Editing a nanobody against a SPOR domain

A binder at this site has to satisfy charged and nonpolar surfaces that lie close together. The target, a SPOR domain-containing protein from Chromobacteriaceae, presents a helix that is polar at one end and hydrophobic at the other, flanked by a loop and strands bearing further charges. All structures and binding effects here are predictions from modelled interfaces, not measurements.

Target sequence: MYLQLGAFQNQDDADNLKAKLALLGVEAKIQSISVPDKGMVHRVRVGPLNRQDDVDRMRAQLRQDGVNAVVVKAE

Starting nanobody: QVQLQESGGGLVQAGGSLRLSCAVSGITVSRYSMYWYRQAPGKQRELVAIILRDGSTNYADSAKGRFTISRDNTKNTVYLQMDNLKPEDTAVYYCNAARIDDDYWGQGTQVTVSS

The two are predicted to dock like this:
Amino acid sequence: MYLQLGAFQNQDDADNLKAKLALLGVEAKIQSISVPDKGMVHRVRVGPLNRQDDVDRMRAQLRQDGVNAVVVKAE
Amino acid sequence: QVQLQESGGGLVQAGGSLRLSCAVSGITVSRYSMYWYRQAPGKQRELVAIILRDGSTNYADSAKGRFTISRDNTKNTVYLQMDNLKPEDTAVYYCNAARIDDDYWGQGTQVTVSS
């Protein structure tokens, strides 16, 4: 499981969120995808998280710091 | 080929100073967010400092007021000035360059602060 914390067309917004997360002790990765007719979208994600308790704890921590996360079952 | 090479670590007494350097080749540092991390034995890796592409800086609470990250674009090098060092600053320090999908790490430099 992954937590997606944002999806941005602007590269700086994705990089800035990753930096904010690092300051909170959370290491995120950015995954970029090309969307036809929209261009590049940069998704900021944390994971993999293997246990639901880890997912719940991370979401609560992020929420407390003003960051909302969506659970994704990525590949 | 991207390479990040840290240097400037060593043994220093508490209260002392060290300046770490991260010499970078294969990429242009001003196009990346540059990070310093550290890892003490038996502990998780933790952030120390960040310099963003626009030159703005951020620091972990443990580093604020004591450490300064900077960048010299003409030398393609990032620095970490560490002042008023404490034994708890003892760790391997890593330079990291991150941008979108790119995530490059150096091999680290040891900093040891004796009491």

Numbering runs sequentially along each chain, without an antibody scheme. At the start, binder Tyr35, Leu47, Ile50 and Asn58 cover the helix's hydrophobic patch of Ala19, Ala22 and Leu23, while binder Arg53 pairs with its Asp12 and Asp15. Framework Tyr37 and Arg45 meet the target's loop residue Glu27. In CDR3, Ile100 rests against target Gln11, Ile30 and His42, Asp101 hydrogen-bonds to the backbone of target Ser32, and Asp103 pairs with target Lys29.

Round 1. R53T + R99T is predicted to weaken binding. Arg53 in CDR2 forms salt bridges with target Asp12 and Asp15, and Arg99 in CDR3 grazes Asp15. With threonine at both positions, the model finds no reliable pose. Removing positive charge opposite an acidic stretch is a plausible cause, though the edits cannot be separated.

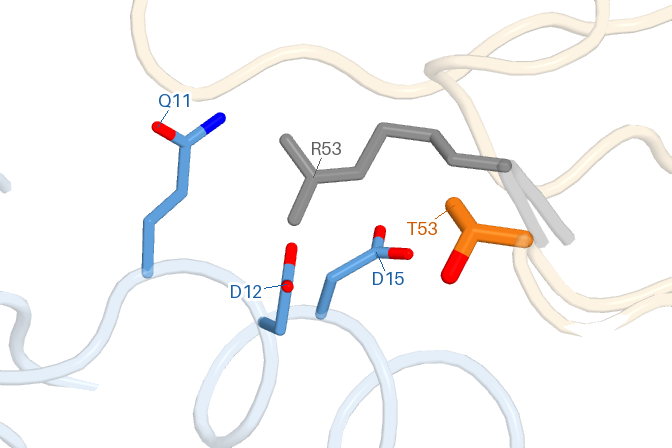
R53T near target Gln11, Asp12 and Asp15, with the old side chain in gray, the new one in orange and target residues in blue. These views use one predicted model apiece and draw its polar contacts as dashes; the text follows the consensus of the predictions, so the two can differ.

Round 2. With L52V + R53F, computed binding goes down. Leu52 in CDR2 only brushes target Asn16 and Ala19, and valine has less reach. Phenylalanine at 53 offers no charge to the target's aspartates. The lost salt bridges may matter more, but the variant's placement is too uncertain to tell.

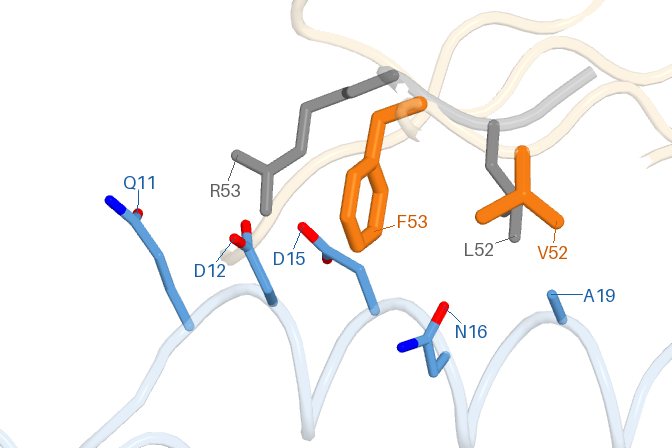
L52V + R53F beside target Asp12, Asp15, Asn16 and Ala19.

Round 3. Y35V underperforms in silico. Tyr35 in CDR1 lies against target Ala19 and Ala22, and with valine no dependable complex emerges. Alanines protrude very little, so the binder probably needs a large side chain to reach and cover them.

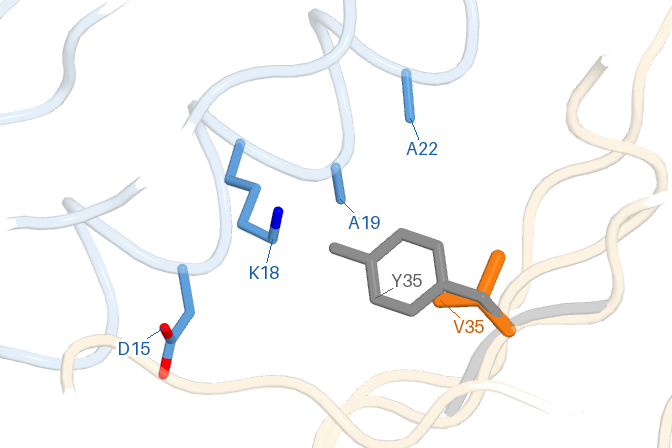
Y35V, overlaid on the earlier pose, near target Lys18, Ala19 and Ala22.

Round 4. I50V is predicted to be harmful. Ile50 in CDR2 packs against target Ala19 and Leu23. Valine is just one carbon smaller and still hydrophobic, yet the pose becomes uncertain, suggesting that this patch needs a close fit as well as a nonpolar partner.

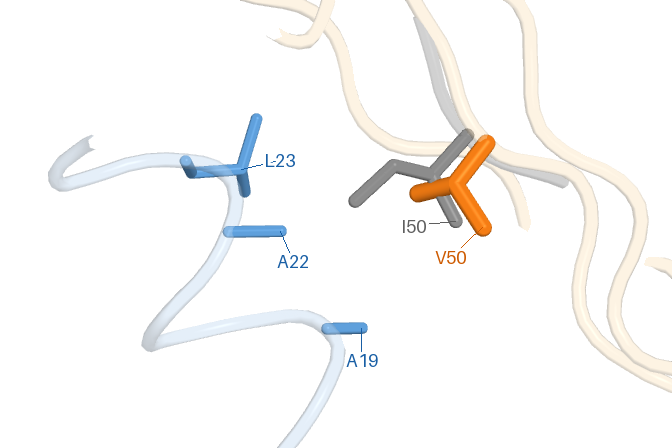
I50V facing target Ala19, Ala22 and Leu23.

Round 5. Computed binding falls with R53Y + D103W. Aromatic rings replace charged residues on both sides of the site: Arg53, paired with target Asp12 and Asp15, and CDR3's Asp103, paired with target Lys29. Neither ring can form a salt bridge, and either loss could explain why the model fails to settle on a pose.

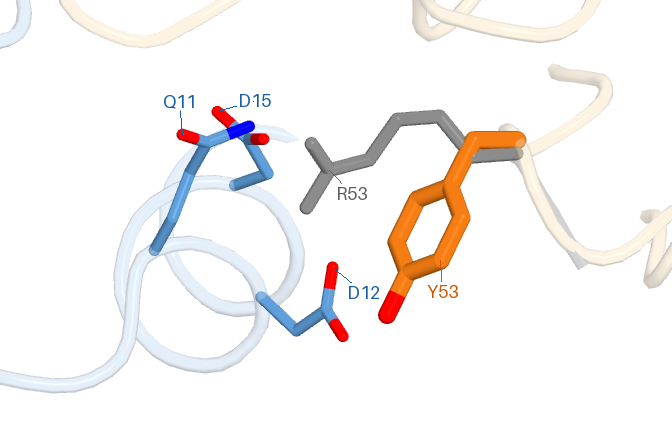
R53Y, overlaid on the earlier pose, near target Gln11, Asp12 and Asp15.

Round 6. S33N + I50K is predicted to weaken binding. Ser33 in CDR1 makes only glancing contact with target Asp15, whereas Ile50 sits on target Ala19 and Leu23. The variant has no trustworthy pose. Burying a lysine charge against nonpolar residues would be costly, although Asn33 may contribute too.

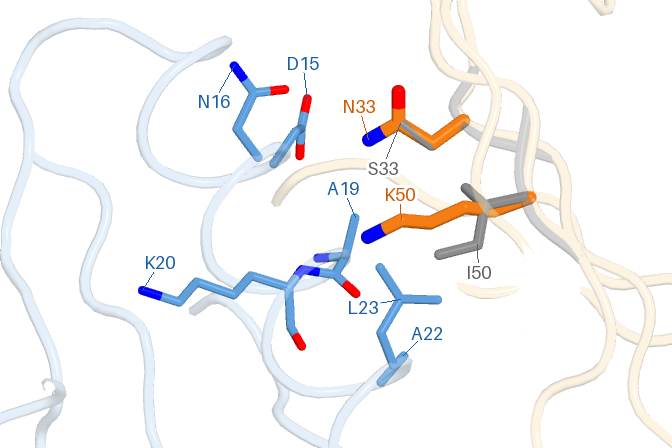
S33N + I50K, overlaid on the earlier pose, near target Asp15, Ala19 and Leu23.

Round 7. The pair S33I + D101L underperforms in silico. Isoleucine puts a branched hydrocarbon near target Asp15, and leucine removes the CDR3 carboxylate at a position that hydrogen-bonds to the backbone of target Ser32. Both may be poor matches for polar neighbours, but no clear binding mode is available to check this.

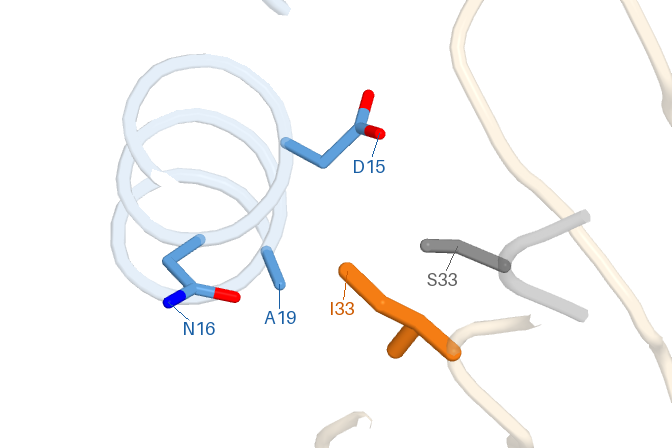
S33I near target Asp15, Asn16 and Ala19.

Round 8. Y35S + L52Q is predicted to be harmful. Serine removes the ring covering target Ala19 and Ala22, while glutamine makes the light contact near target Asn16 and Ala19 polar. The nanobody is no longer placed convincingly. This fits round 3, where shrinking position 35 is enough on its own.

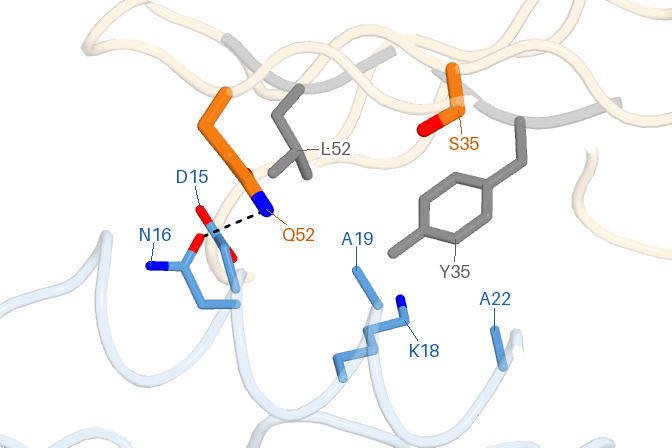
Y35S + L52Q along target Asn16, Ala19 and Ala22.

Round 9. With M34F + N58S, computed binding goes up. Position 34 in CDR1 has no persistent target contact as either methionine or phenylalanine, and Ser58 in CDR2 touches target Leu23 as Asn58 does. The contacts do not explain the gain. Position 34 usually faces a nanobody's core, so an indirect effect is possible. Both edits are carried forward.

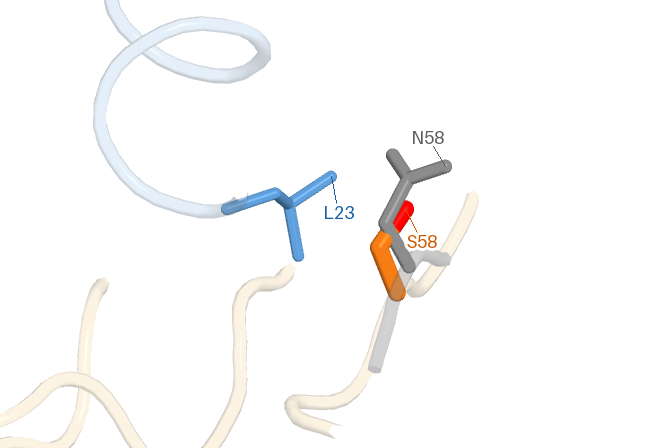
N58S beside target Leu23.

Round 10. I100V is predicted to strengthen binding. In the best design so far, Ile100 packs only against target Gln11. Val100 keeps that contact, adds target His42, and hydrogen-bonds through its backbone to target Asp15, while binder Tyr35 loses contact with target Lys18. The smaller side chain may let CDR3 settle closer to the helix. The edit is kept.

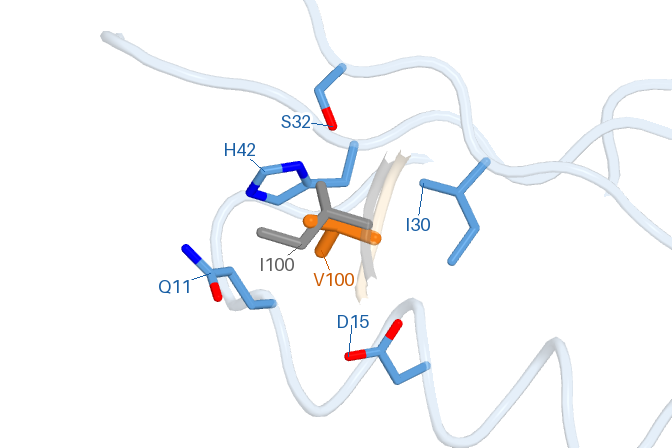
I100V among target Gln11, Asp15, Ile30 and His42.

Round 11. S33K + S58Y underperforms by a wide margin in silico. Ser33 now has no consistent target contact, and Ser58 rests on target Leu23. Both replacements are much larger, and the model cannot place the variant with confidence. Crowding could outweigh any attraction between Lys33 and target Asp15, but this round cannot assign the loss to either edit.

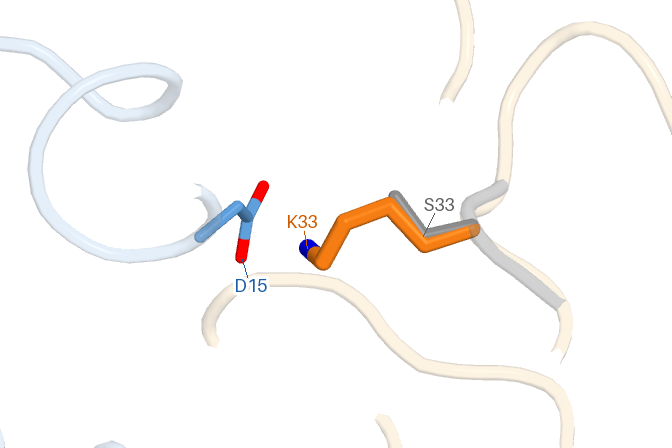
S33K, overlaid on the earlier pose, near target Asp15.

Round 12. D103R is predicted to be very harmful. Asp103 forms a salt bridge with Lys29 on a target strand, and with arginine no credible pose remains. Reversing the charge probably turns attraction into repulsion, and the longer side chain may also be hard to accommodate.

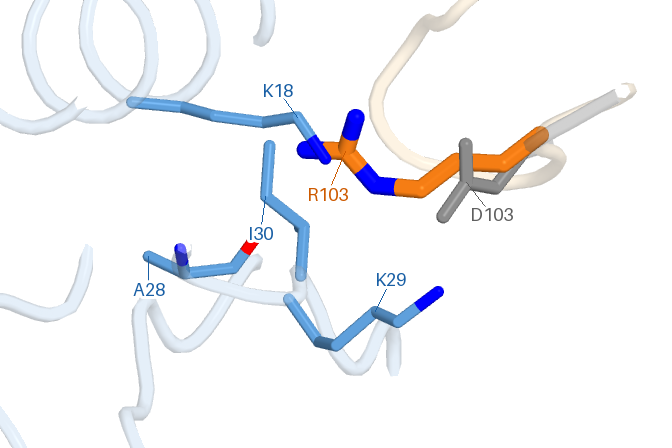
D103R, overlaid on the earlier pose, near target Lys18 and Lys29.

Round 13. Computed binding rises sharply with S58Y + D101S. Tyr58 keeps the contact with target Leu23 and offers it a broader surface. Asp101 packs on target Ser32, whereas Ser101 only skims Ile30 and Ser32. Meanwhile, binder Arg99 gains packing and a hydrogen bond with target Gln11 and a salt bridge with Asp12, and binder Arg53 releases Asp15. Removing a nearby negative charge may free Arg99 to engage the helix, though neither edit is tested alone. Tyr58 is tolerated here, which casts suspicion on Lys33 in round 11. Both edits join the best design so far.

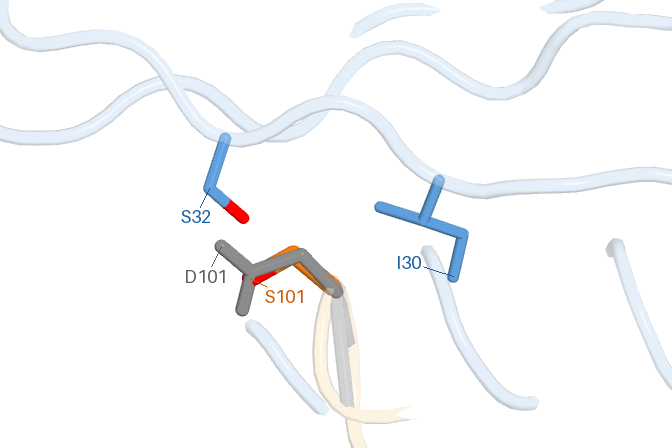
D101S beside target Ile30 and Ser32.

Round 14. Y35F + L52V is predicted to weaken binding greatly. Tyr35 now hydrogen-bonds to the backbone of target Ala19 as well as covering Ala19 and Ala22. Phenylalanine keeps the ring but lacks the hydroxyl, and the pose becomes unreliable. The hydroxyl may be important, but Val52, which shortens the side chain near target Asn16 and Ala19, also appears in the loss of round 2.

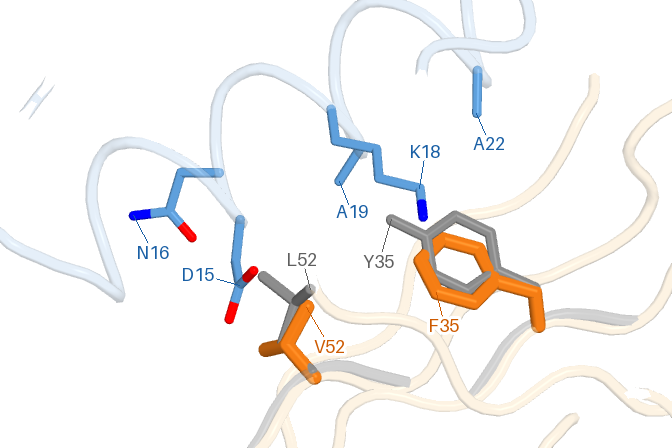
Y35F + L52V, overlaid on the earlier pose, near target Asn16, Ala19 and Ala22.

Round 15. L52I + Y58H underperforms in silico. Local contacts change little: Ile52 still brushes target Asn16 and Ala19, and His58 still meets target Leu23. Farther away, binder Arg99 loses its contacts with target Gln11 and Asp12, while binder Arg53 regains Asp15. A smaller, more polar ring at 58 or different branching at 52 may shift how the nanobody sits.

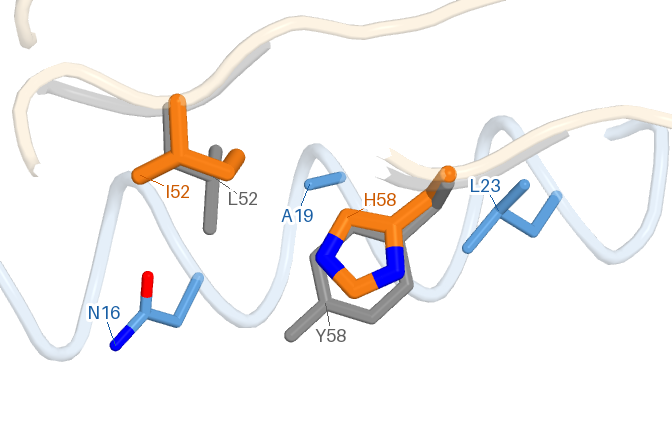
L52I + Y58H near target Asn16, Ala19 and Leu23.

Round 16. With I50P, computed binding drops steeply. Ile50's packing against target Ala19 and Leu23 gives way to an ill-defined complex. Proline has less reach and lacks a backbone NH, so it may both underfill the patch and distort the binder's strand.

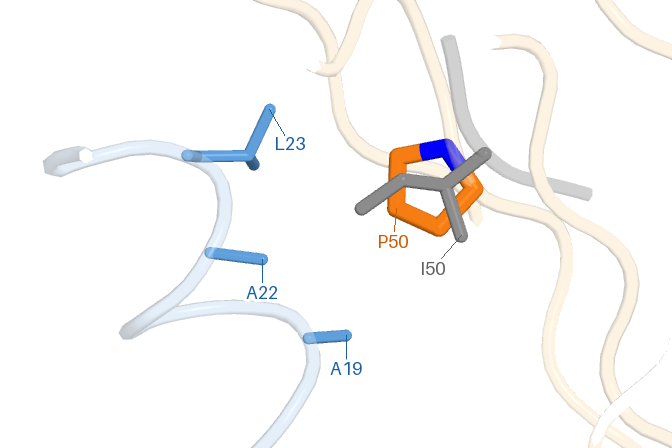
I50P facing target Ala19, Ala22 and Leu23.

Round 17. L52F + D103E is predicted to be strongly harmful. Phenylalanine adds bulk where Leu52 just reaches target Asn16 and Ala19. Glutamate keeps the charge that pairs with target Lys29 but carries it farther out. With no firm pose to inspect, crowding at 52 and a misplaced carboxylate at 103 both remain possible.

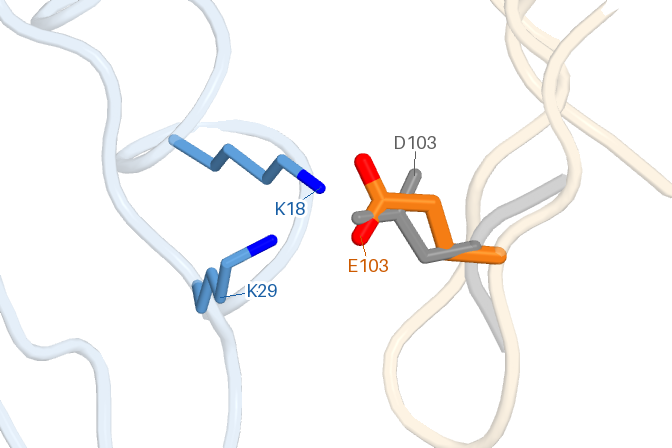
D103E, overlaid on the earlier pose, near target Lys18 and Lys29.

Round 18. A98I is predicted to be harmless, with binding essentially unchanged. Ala98 in CDR3 scarcely reaches target Lys18, whereas Ile98 packs against it. However, binder Asp103 loses its salt bridge with target Lys29, so the two changes may cancel. The best design so far retains Ala98.

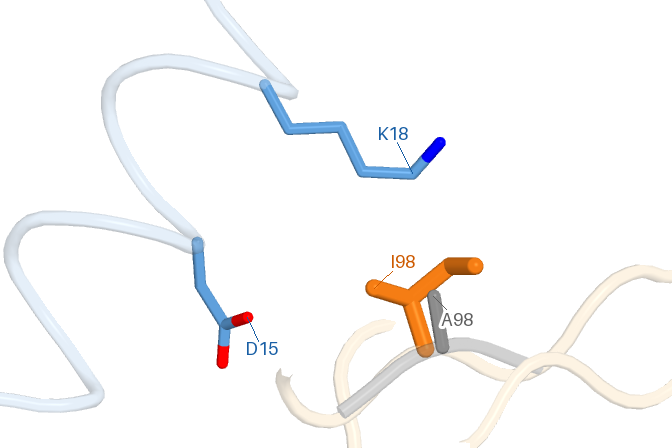
A98I near target Asp15 and Lys18.

Round 19. S101G is predicted to weaken binding severely. Glycine, like serine, only skims target Ile30 and Ser32, so the main changes lie elsewhere. Binder Arg99 loses its packing on target Gln11 and its salt bridges with Asp12 and Asp15. Binder Arg53 recovers Asp15 and Val100 gains target Ile30, apparently without compensating. Glycine's flexibility may loosen the CDR3 shape that positions Arg99.

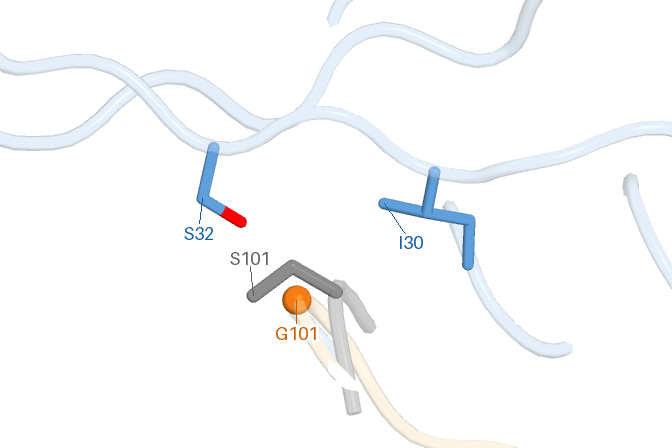
S101G beside target Ile30 and Ser32.

The best design overall comes from round 13 and carries M34F + N58Y + I100V + D101S relative to the start. Its predicted binding is far stronger than the starting nanobody's, and its interface is modelled with confidence.

Final nanobody: QVQLQESGGGLVQAGGSLRLSCAVSGITVSRYSFYWYRQAPGKQRELVAIILRDGSTYYADSAKGRFTISRDNTKNTVYLQMDNLKPEDTAVYYCNAARVSDDYWGQGTQVTVSS

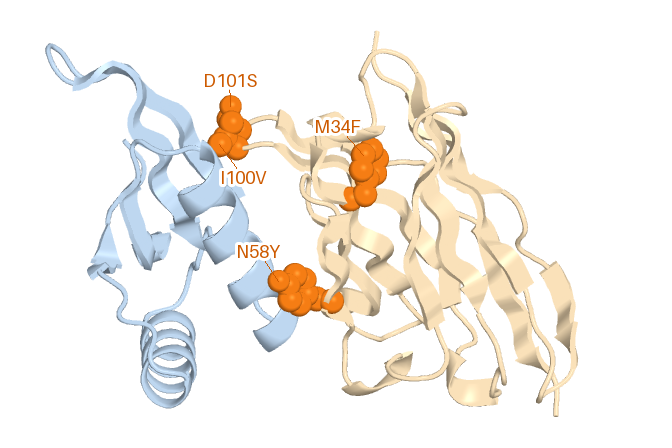
The final complex, with the target in pale blue, the binder in pale orange and side chains that differ from the start as orange spheres.

Over the target's Ala19, Ala22 and Leu23, the predictions favor close-fitting hydrophobic and aromatic side chains: binder Tyr35, Leu47, Ile50 and Tyr58, with Tyr35 also bonding to the helix backbone. At the acidic end they favor arginines, with binder Arg53 on target Asp12 and Arg99 on Gln11, Asp12 and Asp15. A compact Val100 and a small, neutral Ser101 appear to support this arrangement. At the edges, binder Asp103 complements target Lys29, although added packing may offset losing that pair. Framework Tyr37 and Arg45 hold target Glu27 but, like Leu47, are never varied.

The predictions argue against shrinking binder positions 35 or 50, a positive charge at 103, and glycine at 101. Lysine at 50, enlarging Ser33, and replacing Leu52 or Arg53 also look unfavorable, though that evidence comes only from paired edits.